The target is an SH3 domain-containing protein from Neoheterodontei.

Target sequence: MFYEVPPPAKPVDNDLPEKYIYTVMSTHTYKGEDDDELSFDAHEVIYVIYYDDPDEQDPGWLMGVRKLDGQKGVFPENFTRKV

Starting minibinder sequence: SMLAILRAIFAALLAALRAMKGIDTEPAREIKLLYELRLRRSFRTHKKLIAKAKSEEEKRRIAEDFRKEAEEILEQFKKDLEEEKEEEAKRRGQ

Predicted structure:
């Protein structure tokens, strides 16, 4: 069996996704219902990013990337707080 | 457009929901969180329906359905906040 082990990425502040705006932490578990929604557990770090198309942004929904695994989606801002 | 009307309805009802004064308890904060989510999700659902609608008459019906649903959400929110206020009074006043 062959495998490759890439060198571990160094955890630094420049770990932020493209189009990063600010960071939030979830205050509650959220289970997404639509396929473009981001699910998360309470107390997770989410990086808020710009929408690809600003016309798609719904009031009170943010686009973000979960720090834990890099998953991207929209989520309700009121389940989070800015940190 | 009907989308612009939908956005205006949502903004007004969200502002009304946020303007309601309630007690600052953990259950009241949970109630607010859940009702804001219901309103935002209702908006997204009706926006998607408007995008699929085949006529201006159907779009108008969808926007009115959203208005009615949003108003029902706000009314139930008022009820749940008042019930929490009564429950908190019981916990403190006995």

All structures and changes in binding described here are computed predictions, with no measurement to confirm them.

## Design 1: L37Q

Taken alone, L37Q may well leave binding as tight as in the starting design, our first incumbent. Leu37, on the binder's second helix, lies against the target's Tyr30, Trp61, Pro76 and Phe79. Glutamine keeps the Pro76 and Phe79 contacts, gives up Trp61 and hydrogen-bonds to Tyr30, while binder Arg40 gains a hydrogen bond to target Asn78. The polar contacts plausibly offset the lost packing. Leucine stays.

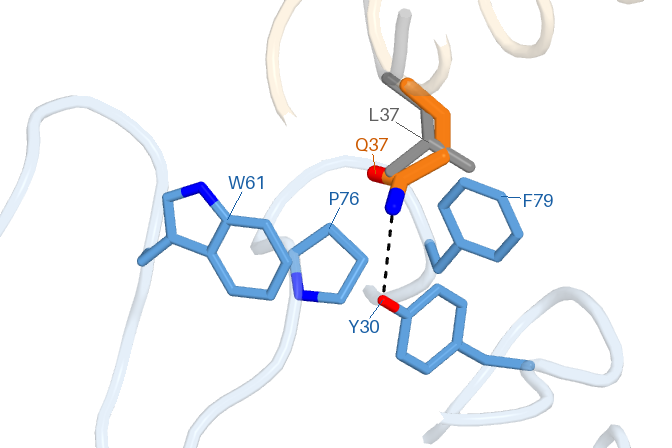
L37Q beside target Tyr30, Trp61, Pro76 and Phe79, with the old side chain gray, the new one orange and target residues blue. Only one of the repeated predictions is pictured each time, with dashes for its possible hydrogen bonds; the text counts only contacts that most of the models share.

## Design 2: I5F

The prediction for I5F is no change in binding. Neither side chain at this first-helix position makes steady contact with the target, so the larger ring presumably has nothing to engage. Binder Glu30 stops packing against target His28 at no evident cost, and the incumbent stands.

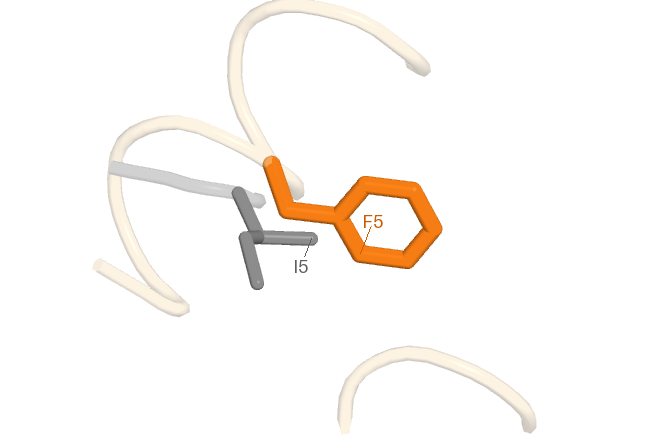
I5F, with no target residue near enough to draw.

## Design 3: L33T and R44H

With L33T and R44H, predicted binding weakens. In the incumbent's second helix, Leu33 nestles against target His28, Asn78 and Phe79, while Arg44 forms salt bridges with target Asp34, Asp36 and Asp58 and rests on Trp61. The variant cannot be placed reliably, so its contacts are unknown. Threonine offers less nonpolar surface, and histidine is short and mostly neutral; either could account for the loss. Neither is kept.

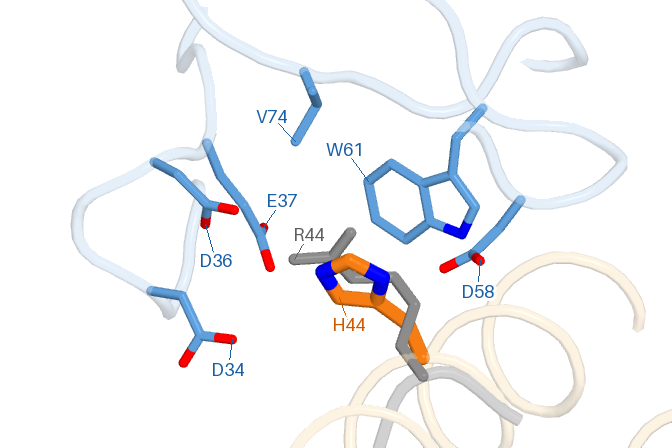
R44H with target Asp34, Asp36, Glu37, Asp58 and Trp61.

## Design 4: E30Q and L37G

In the modelled complex, the E30Q and L37G variant binds less favorably than the incumbent and is set aside. Binder residue 30, on the second helix, trades its contacts with target His28 for a hydrogen bond to the Thr29 backbone. Gly37 only grazes target Trp61, and binder Arg41 loses its hydrogen bond to target Tyr30, although binder Arg7 picks up target Gln57 and Pro59. Uncovering the aromatic patch seems the likelier cause, but the substitutions are not separated.

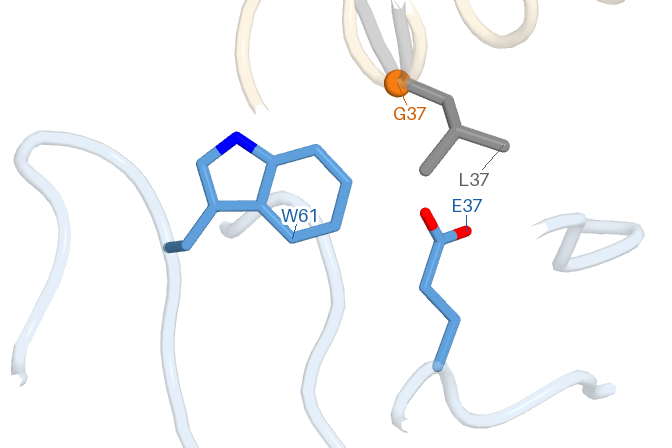
L37G near target Glu37 and Trp61, with the old binder superimposed on the new pose.

## Design 5: L33P and R44M

Together, L33P and R44M may well make binding far weaker. No dependable pose emerges, so we can reason only from the old contacts. Proline tends to disrupt a helix, here just where Leu33 meets target His28, Asn78 and Phe79. Methionine retains much of arginine's length but cannot form salt bridges with the target's three aspartates. The incumbent stays.

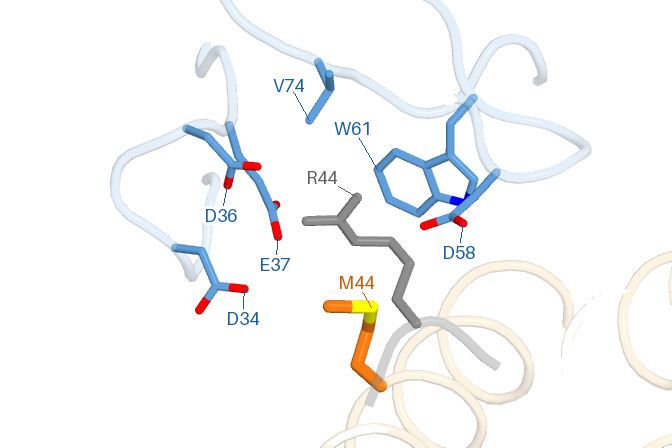
R44M with target Asp34, Asp36, Glu37, Asp58 and Trp61.

## Design 6: E36K and F43K

The computed call for E36K with F43K is a large loss. Both sit on the second helix, where Glu36 only brushes target Asn78 and Phe43 lies against target Pro59. The new geometry is too uncertain to read. Losing a hydrophobic partner for Pro59 may matter, and extra positive charge evidently does not guarantee a gain against this acidic site. Both substitutions are dropped.

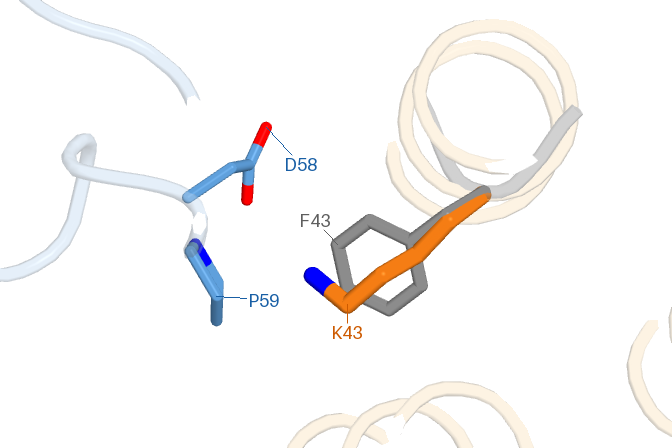
F43K beside target Asp58 and Pro59.

## Design 7: F43L and K47M

With F43L and K47M, predicted binding is about unchanged. Leu43 still covers target Pro59, suggesting that a ring is not essential there. A helical turn along, Met47 exchanges lysine's salt bridge to target Asp58 for packing on Pro59. Binder Arg7 and Arg41 gain contacts with target Pro59 and Trp61, respectively, which may help make up for the missing charge pair. The incumbent is retained.

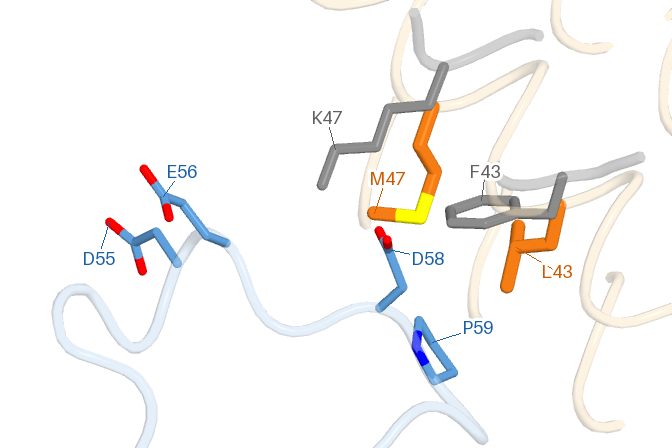
K47M and F43L with target Asp55, Glu56, Asp58 and Pro59.

## Design 8: T45D and K47R

Modelled with the target, the T45D and K47R variant binds far more favorably and becomes the incumbent. Arg47 keeps the salt bridge that lysine made to target Asp58, and its broad guanidinium group may pair better with the carboxylate. Thr45 had no steady contact, whereas Asp45 sits near target Asp34, a pairing that should be repulsive. Target Trp61 now touches binder Arg41 in place of Arg40.

Arg47 is the more plausible contributor, but the substitutions arrive together, and the contacts do not explain so large a gain.

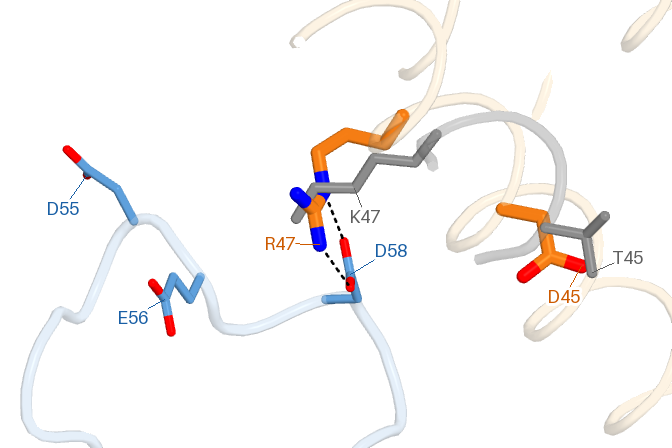
K47R and T45D with target Asp55, Glu56 and Asp58.

## Design 9: L37Q and R44Y

Combined, L37Q and R44Y may well leave binding far weaker than in the new incumbent. Gln37 retains target Pro76 and Phe79 but loses Tyr30 and Trp61. Tyr44 still lies on target Trp61, yet one hydrogen bond to Asp36 replaces arginine's salt bridges. Since L37Q alone was neutral in the starting background, the lost charge at 44 is the stronger suspect. Neither substitution goes forward.

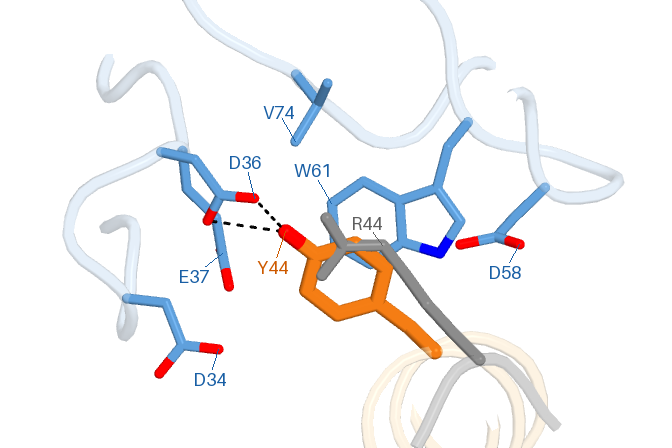
R44Y with target Asp34, Asp36, Glu37, Asp58 and Trp61.

## Design 10: R47N

The prediction for R47N is a large loss. The shorter, neutral asparagine still reaches target Asp58, but through a hydrogen bond instead of a salt bridge. Binder Arg44 adds a salt bridge to target Glu37, apparently without compensating. This single substitution shows that Arg47 matters in the model, probably through both reach and charge, since neutral methionine could stand in for lysine alongside F43L. Arginine stays.

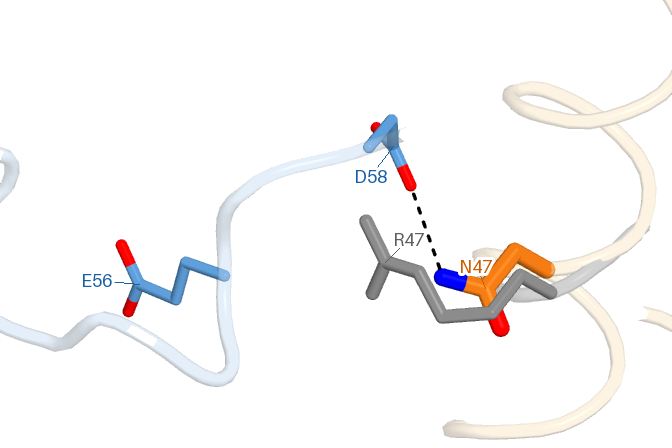
R47N beside target Glu56 and Asp58.

## Design 11: R47P

With R47P, computed binding falls far below the incumbent's. The salt bridge to target Asp58 disappears, and proline makes no lasting contact in its place. It may also distort the second helix, although the asparagine result suggests that losing arginine is enough. Binder Arg44 again picks up target Glu37, and again the substitution is discarded.

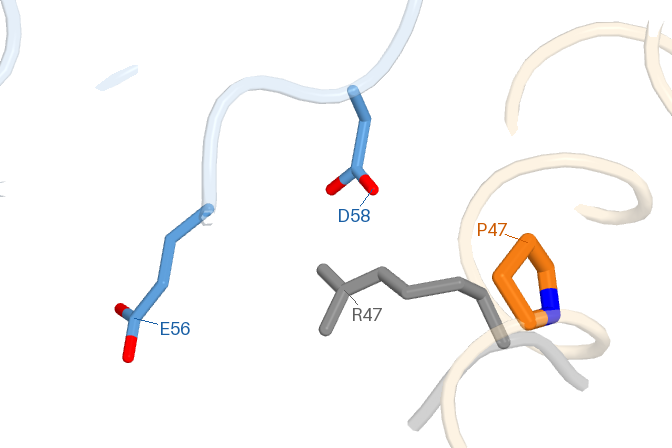
R47P beside target Glu56 and Asp58.

## Design 12: E30L and L33P

In the predicted complex, the E30L and L33P variant binds far less favorably and is not kept. Leu30 cannot make glutamate's hydrogen bond to target His28 and hardly reaches that ring. Pro33 preserves the backbone hydrogen bond to target Asn78 but loses leucine's packing against His28 and Phe79. Lost packing and helix strain are reasonable explanations, though L33P is never tested alone.

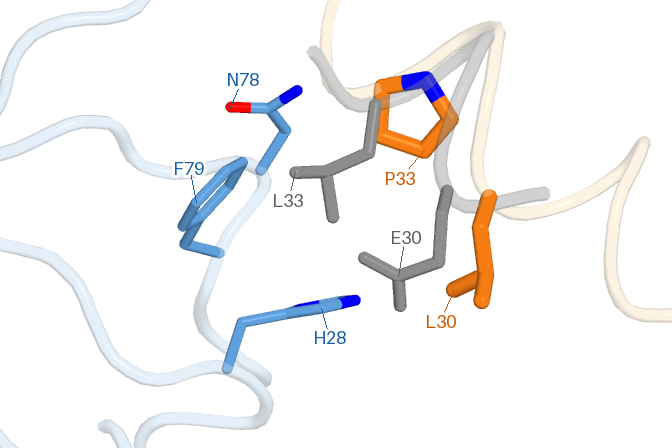
L33P and E30L with target His28, Asn78 and Phe79.

## Design 13: T25S

On its own, T25S may well leave binding where it is. The residue lies in a binder loop, and neither threonine nor serine holds a contact with the target. Removing a methyl group there presumably goes unnoticed at the interface, and the incumbent stands.

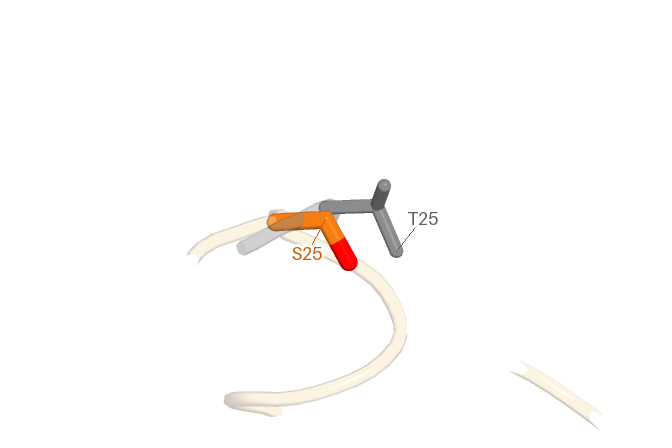
T25S, with no target residue within drawing range.

## Design 14: Y35G and E86K

The computed call for Y35G with E86K is no change. One removes a ring from the second helix and the other reverses a charge on the third, but neither position steadily engages the target before or after. That probably explains the tolerance, although glycine could still cost the binder some stability. Neither is adopted.

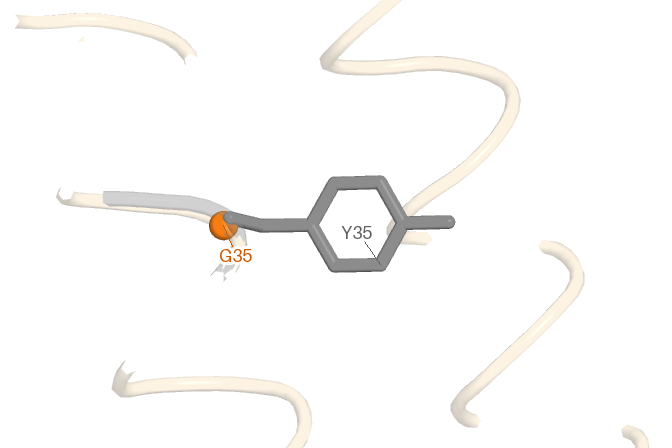
Y35G, with no target residue close enough to show.

## Design 15: L37V and R44K

With L37V and R44K, predicted binding about matches that of the incumbent, which stays. Val37 touches the same target residues as leucine: Tyr30, Trp61, Pro76 and Phe79. Lys44 keeps the salt bridges to target Asp34 and Asp36 and the packing on Asp58 and Trp61, but loses the Asp58 salt bridge. Binder Arg40 trades its salt bridge with target Glu77 for contacts with Pro59. Preserving hydrophobicity at 37 and positive charge at 44 appears sufficient.

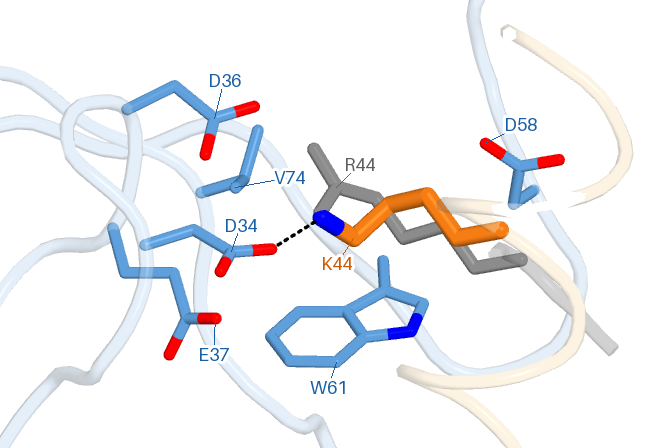
R44K with target Asp34, Asp36, Glu37, Asp58 and Trp61.

## Design 16: F10Y and L34R

In the modelled complex, the F10Y and L34R variant binds more favorably and becomes the incumbent. Tyr10, on the first helix, rests on target Pro59 as phenylalanine did. On the second helix, Leu34 only skimmed target Phe79, and Arg34 has no steady partner. Binder Arg44 gains a salt bridge to target Glu37, but that also appeared in weaker variants. The contacts leave this gain largely unexplained, and neither substitution can be credited alone.

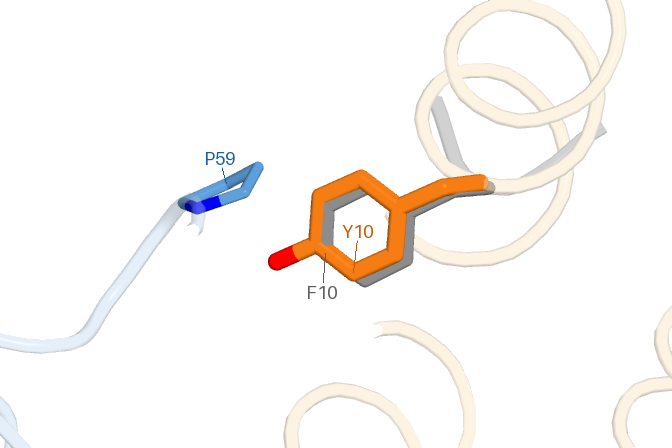
F10Y beside target Pro59.

## Design 17: R40F

Taken alone, R40F may well tighten binding, and it is carried forward. Arg40, on the second helix, touched target Gly60 and formed a salt bridge with Glu77. Phe40 gives up that charge pair but lies against target Gly60, Trp61, Glu77 and Asn78, with a backbone hydrogen bond to Trp61. Binder Glu36 also gains a hydrogen bond to target Asn78. The broader packing of a flat ring seems to be worth more here than the salt bridge.

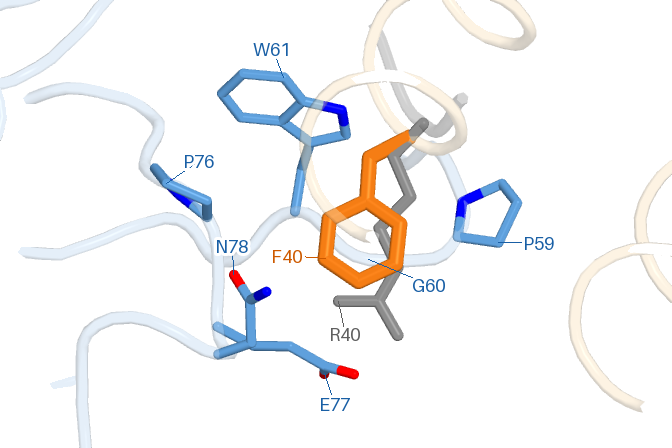
R40F with target Pro59, Gly60, Trp61, Pro76, Glu77 and Asn78.

## What the target wants

The best design overall is design 17, which carries F10Y, L34R, R40F, T45D and K47R. It is predicted to bind far better than the start, with a confidently modelled interface.

Final sequence: SMLAILRAIYAALLAALRAMKGIDTEPAREIKLRYELRLFRSFRDHRKLIAKAKSEEEKRRIAEDFRKEAEEILEQFKKDLEEEKEEEAKRRGQ

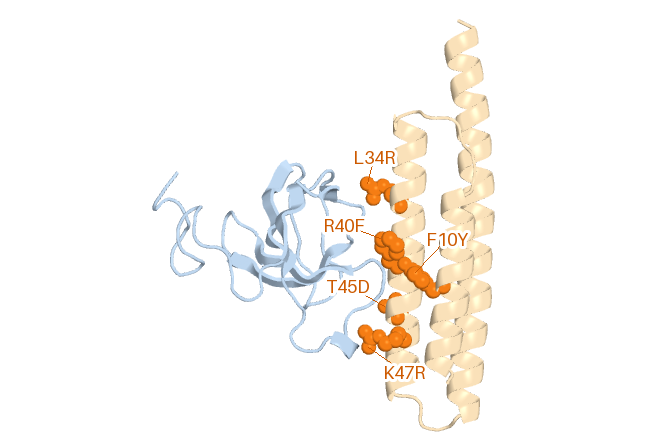
The final complex, with the target pale blue, the binder pale orange and side chains that differ from the start as orange spheres.

The predictions favor a second helix that presents a hydrophobic stretch followed by a basic one. Leu33 covers target His28, Asn78 and Phe79; Leu37 meets target Trp61, Pro76 and Phe79; and phenylalanine is preferred to arginine at 40. Position 37 also tolerates valine or glutamine. Target Pro59 is met by an aromatic residue at binder position 10 and a hydrophobic one at 43.

The target's acidic loops favor long, positive side chains. Binder Arg41 pairs with target Glu33 and Glu37, and binder Arg44 with target Asp34, Asp36, Glu37 and Asp58. Lysine appears acceptable at 44, while the best-ranked designs all have arginine at 47, facing target Asp58. Binder Arg34 and Asp45 came in alongside other substitutions, so their own value is unknown.

The predictions argue against neutral residues at 44 and against replacing Arg47 with asparagine or proline. They also disfavor threonine or proline at 33, glycine at 37 and lysines at 36 and 43, although this evidence, like that for 44, comes from paired substitutions. The changes tried away from the interface, at 5, 25, 35 and 86, leave predicted binding about the same.